Scientist: The target is an SCP2 domain-containing protein from Gammaproteobacteria: MDITLLLNTWQEALKDRFRSGFLPIEDTIFQFQFEAQAEAPLFLTANQQAFALFPGTHQVPTLTLFVSDHATALRLLTGEEDGMTAFMAGSYRADGNIILSQLLLYVFQQPALLQTQEVID

The starting minibinder is: MSKSEKKLEKIFKDFWKELFKDVDKFVERNEELQEKVDDKDEKEVKKFYEENLKKLEIKYEKKEIEYLEKLKKELEKELQ

Modelled complex:
Amino acid sequence: MDITLLLNTWQEALKDRFRSGFLPIEDTIFQFQFEAQAEAPLFLTANQQAFALFPGTHQVPTLTLFVSDHATALRLLTGEEDGMTAFMAGSYRADGNIILSQLLLYVFQQPALLQTQEVID
Amino acid sequence: MSKSEKKLEKIFKDFWKELFKDVDKFVERNEELQEKVDDKDEKEVKKFYEENLKKLEIKYEKKEIEYLEKLKKELEKELQ
């Protein structure tokens, strides 16, 4: 997939979902790396005001998520795929700040989804 | 699955389930506070957030070390 199209796809999927109230004041840099060889890396910066998407690999990310592919990463971010279930199944891995890696999964979820989410059965 | 693999799975699940639960509670408490405070005192809301995030970070500094030691010990048994 063309990198410009990829970034636009992510932007359109995430732009109306951004919730920043539980992020640090300083920029957090969420690096995404993908196991599928054709899936180009990208990173997301976010603070309490805004987020932005960039192609490639940041030199000093706050954390890195290793995910199978772009589509899976988007499903995790939007809450279409349950983060705990995916993590326990090995669908993604995180390196770096383990608290912020979990917080990322709430940043773009709908508030009602957060209220109904229970500990795994 | 082998006995050792089941034990590794339990160590993994116990740690991460607790972490996910604690982060869930942190997000919920932050949202509840934001609903209570309209324009009154954003500084106090931010202070509460920072203190609770720090508590969570401190808790998991210790628990992550303990978790990794448990995994290491169990893996050493498997290799012998």
């Amino acid at each position: 997939m063309d990198i410009t199209l990829l970034l636009n796809t992510w932007q359109e999927a995430l732009k109306d979902r951004f919730r920043s109230g539980f992020l640090p004041i300083e920029d957090t840099i969420f690096q995404f790396q993908f196991e599928a060889q054709a899936e180009a890396p990208l990173f997301l910066t976010a603070n309490q005001q805004a987020f932005a998407l960039f192609p490639g690999t940041h030199q000093v990310p706050t954390l890195t998520l290793f995910v199978s592919d772009h589509a899976t990463a988007l499903r995790l971010l939007t809450g279409e795929e349950d983060g705990m279930t995916a993590f326990m199944a090995g669908s993604y891995r995180a390196d770096g700040n383990i608290i912020l890696s979990q917080l990322l999964l709430y940043v773009f979820q709908q508030p009602a989804l957060l209220q109904t989410q229970e500990v795994i059965d | 699955m082998s006995k050792s693999e089941k034990k590794l799975e339990k160590i993994f699940k116990d740690f991460w389930k607790e972490l996910f639960k604690d982060v869930d509670k942190f997000v919920e408490r932050n949202e509840e506070l934001q609903e209570k405070v309209d324009d009154k005192d954003e500084k106090e809301v931010k202070k509460f957030y920072e203190e609770n995030l720090k508590k969570l970070e401190i808790k998991y500094e210790k628990k992550e070390i303990e978790y990794l030691e448990k995994l290491k010990k169990e893996l050493e048994k498997e290799l012998q």

Colleague: Every structure and binding outcome here is a model's prediction, with nothing measured.

Scientist: What's the binding outcome of the binder swaps L53→A and L56→F?

Colleague: A large predicted reduction, so the starting design remains the current lead. On the binder's second helix, L56 rests against target I99, while L53 grazes target I99 and L103. The variant cannot be placed reliably, so its contacts offer no explanation.

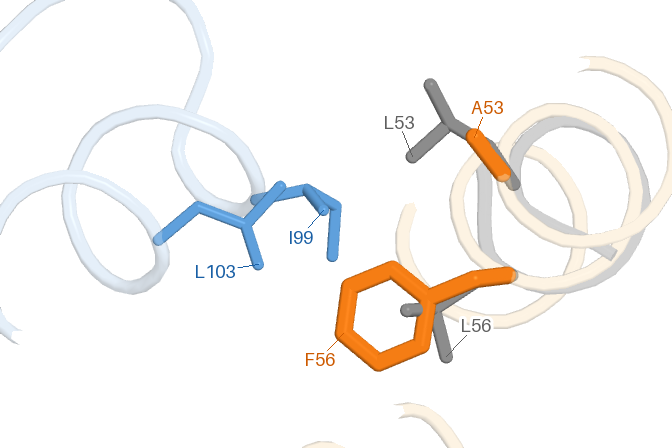
L53→A and L56→F overlaid on the earlier pose near target I99 and L103, with old side chains gray, new ones orange and target residues blue. In every panel, a dashed line is a polar contact in that particular model; some don't hold up in repeat predictions, and the text doesn't count them.

Scientist: Do D24→M and F26→V tend to improve or spoil binding?

Colleague: They are predicted to spoil it badly. On the first helix, methionine trades the aspartate's hydrogen bond to target Y106 for packing against target Y106 and L114. Valine loses the phenylalanine's contact with target L103. Either loss could matter.

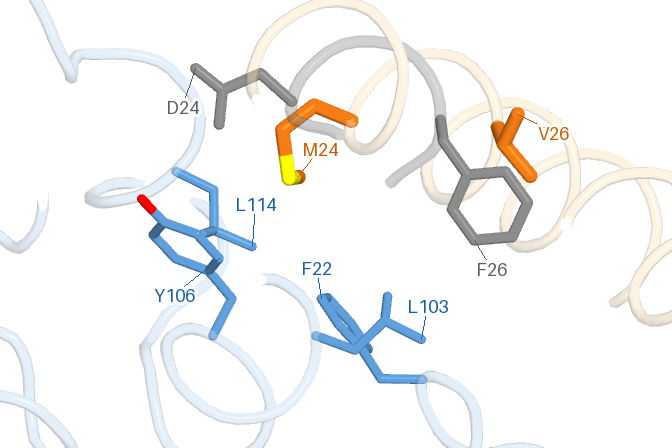
D24→M and F26→V beside target F22, L103, Y106 and L114.

Scientist: Is binding preserved, improved or reduced following F20→K and V23→F?

Colleague: Sharply reduced, in the prediction. Binder F20 lies against target M84, F87, M88 and Q102, and V23 against target Q102, L103 and Y106. The variant's placement is uncertain, and neither swap can be blamed separately.

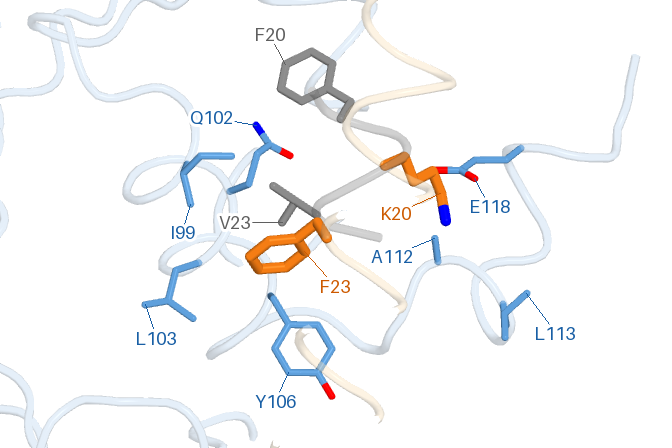
F20→K and V23→F near target I99, Q102, L103 and Y106.

Scientist: Is the version with K17→P and L53→N a better binder than the current lead?

Colleague: No, they're predicted to be on par, so neither swap stays. Proline touches target M88 where lysine touched M84. Position 53 only brushes the target with either side chain, so perhaps little is lost.

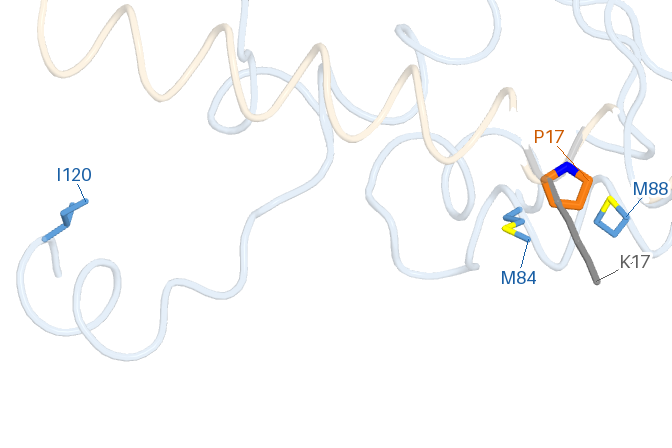
K17→P near target M84 and M88.

Scientist: Does the variant with Y49→T and E50→D retain less affinity?

Colleague: No, it is predicted to hold more, and becomes the current lead. Threonine keeps contact with target F22 but gives up the tyrosine's hydrogen bonds to the backbone of target F22 and L23. Where glutamate skimmed target I25, aspartate sits against it and hydrogen-bonds to its backbone. Shorter side chains may fit this loop better, though the credit can't be divided.

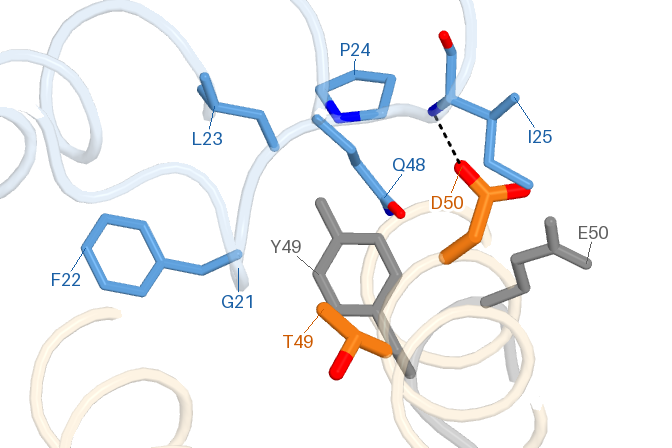
Y49→T and E50→D beside target F22, L23, P24 and I25.

Scientist: If L19→H and L53→W were the only differences from that lead, would binding remain the same?

Colleague: No, predicted binding would fall steeply. Histidine hydrogen-bonds to target Q102 but loses the leucine's contacts with target I98 and I99. Tryptophan leaves target P24 and reaches I99 and L100, while binder F15 loses target I98. Polarity beside a greasy patch, or extra bulk, may be responsible.

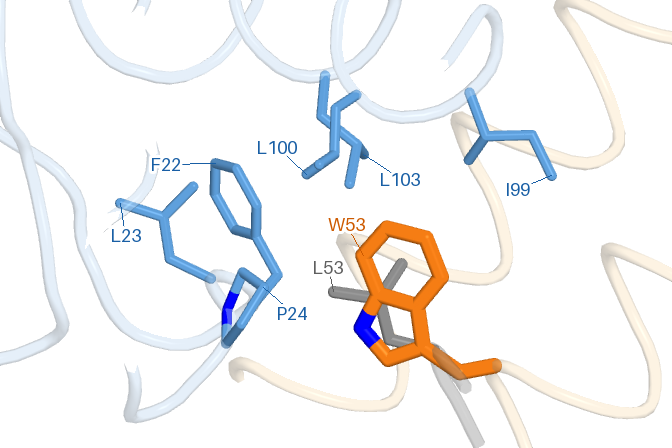
L53→W among target P24, I99, L100 and L103.

Scientist: What comes of K46→I, L53→I and E57→R?

Colleague: A reduction in predicted binding. Both isoleucines keep the earlier contacts, and I46 adds target I25. Arginine loses the glutamate's hydrogen bond to target N97 and its contact with target I99, a plausible but unisolated cause.

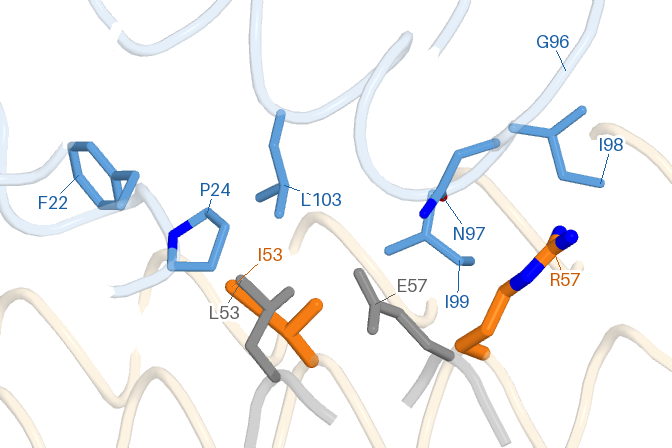
L53→I and E57→R near target P24, N97, I99 and L103.

Scientist: Do F20→Y and E35→K help or hurt?

Colleague: They seem to do neither in the prediction, and the current lead stands. Of the phenylalanine's partners, tyrosine keeps only target M84, suggesting that this ring's broad packing is dispensable. Binder position 35 has no lasting contact either way.

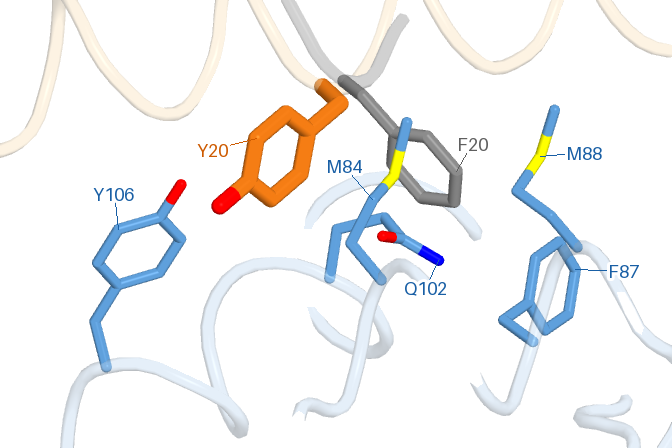
F20→Y beside target M84, F87, M88 and Q102.

Scientist: Following V27→T and Y60→A, is binding preserved, improved or reduced?

Colleague: Reduced, the model predicts. Position 27 still meets target F22 and Y106, and position 60 still meets target I99, so the partners explain little. A hydroxyl between aromatic rings, or less surface covering I99, could be the cost.

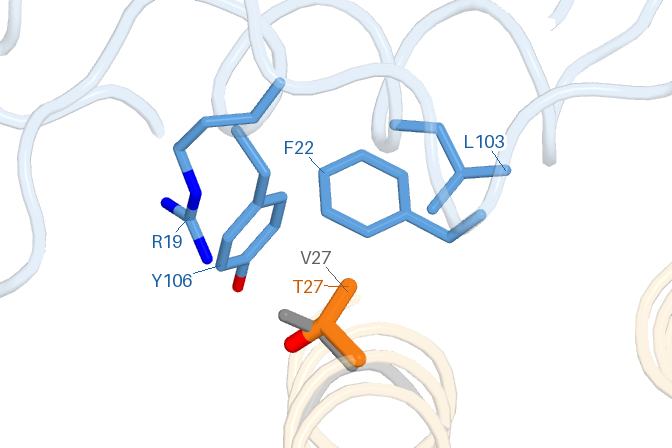
V27→T near target F22, L103 and Y106.

Scientist: Do F20→K and E57→M make a better binder than the current lead?

Colleague: Yes, a better predicted binder, and both swaps carry forward. Lysine gives up the ring's packing and just grazes target Y106, while binder F12 picks up target M84. Methionine loses the hydrogen bond to target N97 but lies against N97 and I99, perhaps suiting that partly nonpolar surface. F20→K fared badly alongside V23→F, so its context seems to matter.

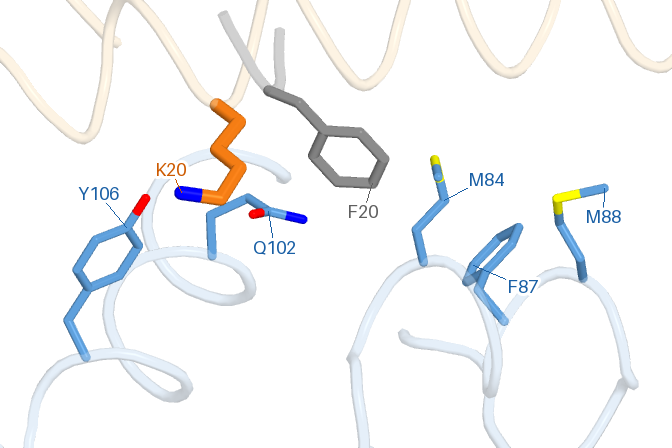
F20→K with target M84, F87, M88, Q102 and Y106.

Scientist: Does a variant with L19→F, E31→A and K46→R retain less affinity?

Colleague: Yes, far less is predicted. Phenylalanine adds target I99, and arginine hydrogen-bonds to target Q48 while leaving I25. Alanine removes a salt bridge to target R19 and contact with target F22. Any of these changes could contribute.

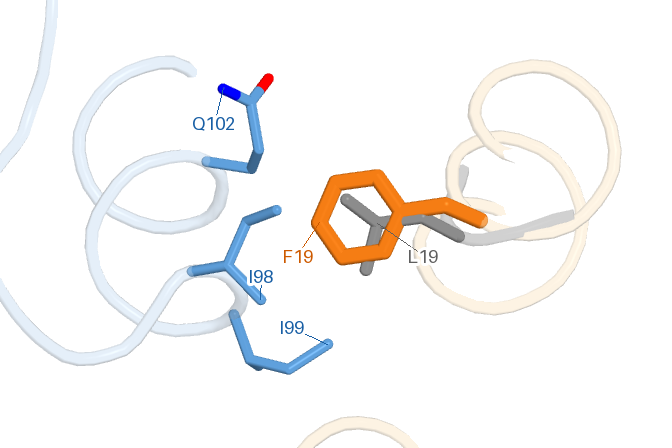
L19→F beside target I98, I99 and Q102.

Scientist: With only L19→F and V23→F, would binding stay the same?

Colleague: No, it is expected to drop greatly. Both rings keep the old partners, with F19 adding target I99 and F23 adding target L103. However, binder E9 and K13 lose target M88, so the extra bulk may shift the first helix.

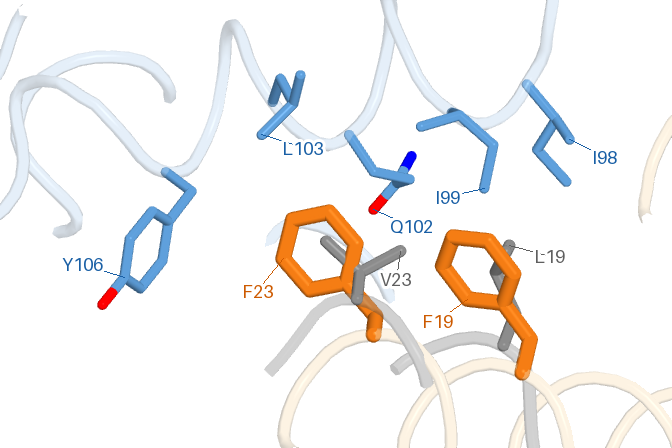
L19→F and V23→F near target I98, I99, Q102, L103 and Y106.

Scientist: What's the outcome of N30→I, K46→R and N52→Q?

Colleague: A predicted improvement, giving a new current lead. Isoleucine touches target F22 as asparagine did, and its hydrocarbon may suit that ring better. Arginine only skims target I25 and Q48, where lysine made firmer contact, and position 52 has no steady partner. No single swap can take the credit.

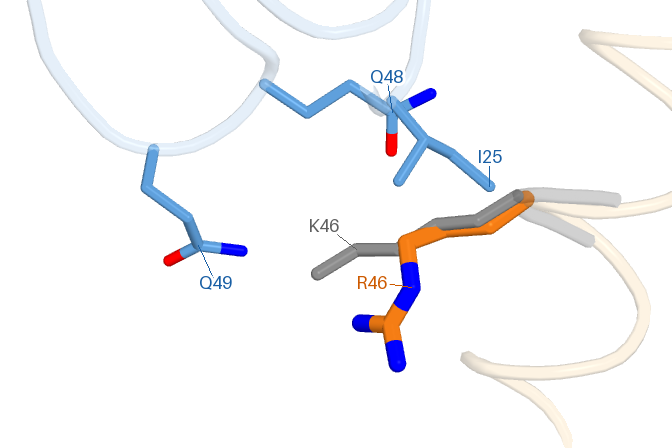
K46→R near target I25, Q48 and Q49.

Scientist: Do V23→F and E31→A tend to improve or spoil binding?

Colleague: Apparently neither, as modelled, so they aren't kept. Phenylalanine adds target L103, and alanine drops the salt bridge to target R19. Both swaps appeared in poor variants containing L19→F, which casts suspicion on that swap, although the lead has since changed.

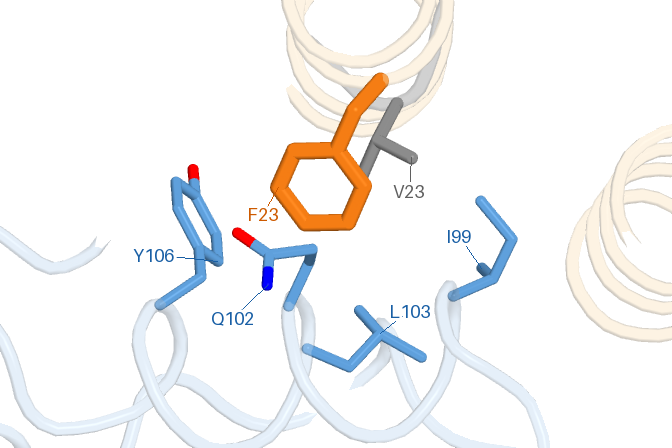
V23→F beside target Q102, L103 and Y106.

Scientist: Is binding preserved, improved or reduced after L56→A and Y60→N?

Colleague: Greatly reduced, by prediction. Leucine and tyrosine both cover target I99. Alanine scarcely reaches it, and asparagine, though still touching, is smaller and more polar. That target side chain probably needs substantial nonpolar cover.

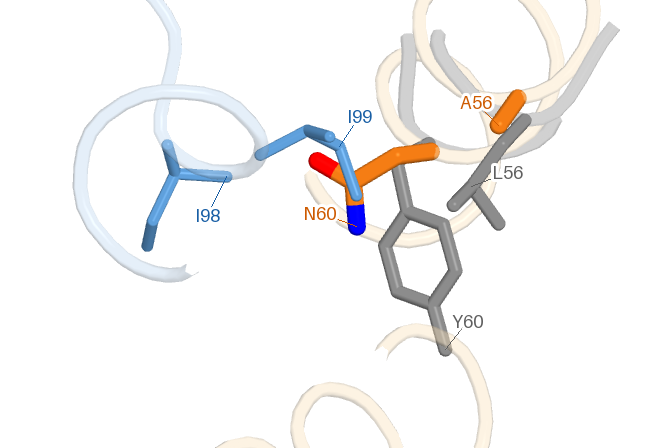
L56→A and Y60→N near target I98 and I99.

Scientist: Is the version with L19→F and E35→A better than the current lead?

Colleague: No, it's a poorer predicted binder. Position 35 has no stable contact before or after, which points toward L19→F. The ring again adds target I99, but binder K13 and K17 lose target M84, as if the helix were displaced.

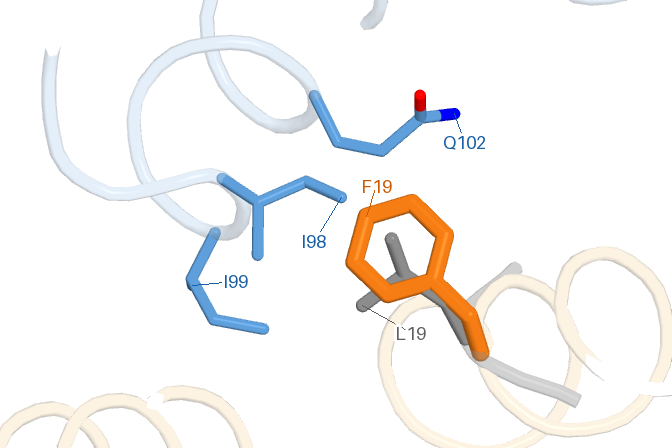
L19→F with target I98, I99 and Q102.

Scientist: Does the variant with V27→I and E35→A retain less affinity?

Colleague: No, its predicted affinity is about the same, and the current lead stays. Isoleucine keeps target F22 and Y106 and adds L103, while position 35 still lacks a partner. A slightly larger nonpolar residue seems tolerated at position 27.

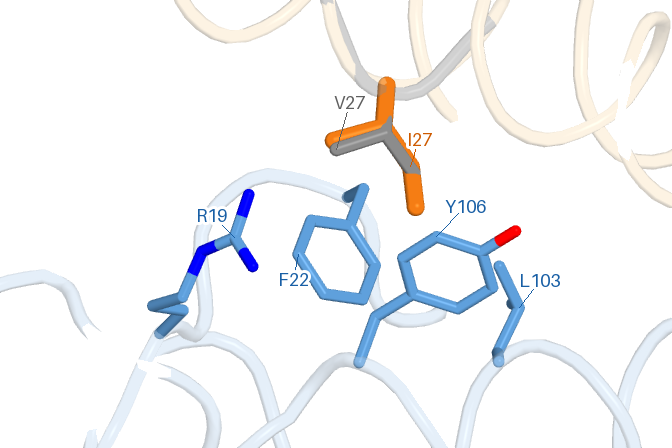
V27→I beside target F22, L103 and Y106.

Scientist: Which design is best overall?

Colleague: The one carrying F20→K, N30→I, K46→R, Y49→T, E50→D, N52→Q and E57→M. It is predicted to bind far better than the start, with a confidently modelled interface: MSKSEKKLEKIFKDFWKELKKDVDKFVERIEELQEKVDDKDEKEVRKFTDEQLKKLMIKYEKKEIEYLEKLKKELEKELQ

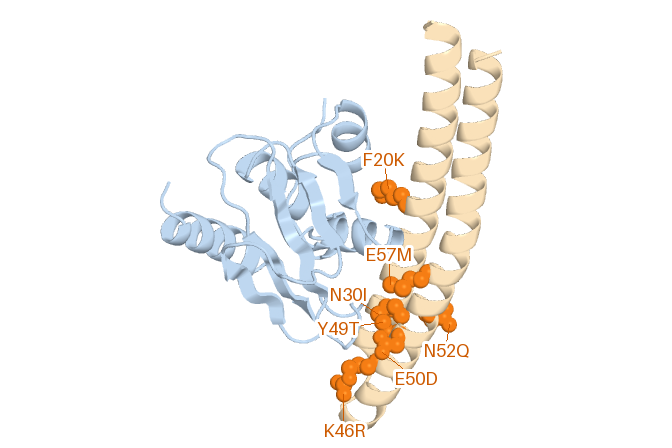
The final complex, with the target pale blue, the binder pale orange and side chains that differ from the start as orange spheres.

Scientist: What does this target want from a binder?

Colleague: The predictions favor a mostly nonpolar face with carefully sized side chains. On the first helix, aromatic F12 and W16 cover the target's M84 and F87, and F15 meets target I98, though none of these was varied. Leucine suits position 19, beside target I98 and Q102. Binder V23, F26, V27 and I30 cover the patch formed by target F22, L103 and Y106, with binder D24 hydrogen-bonding to that tyrosine.

On the second helix, the predictions favor sizeable hydrophobic residues, L56, M57 and Y60, around target I99, and the shorter pair T49 and D50 by the target's loop from F22 to I25. An aromatic ring at binder position 20 and the salt bridge from binder E31 appear optional.

They argue against histidine or phenylalanine at binder position 19, shrinking 56 and 60 together, and combining D24→M with F26→V. These lessons are inferred from grouped swaps, and touching more target residues does not by itself raise predicted affinity.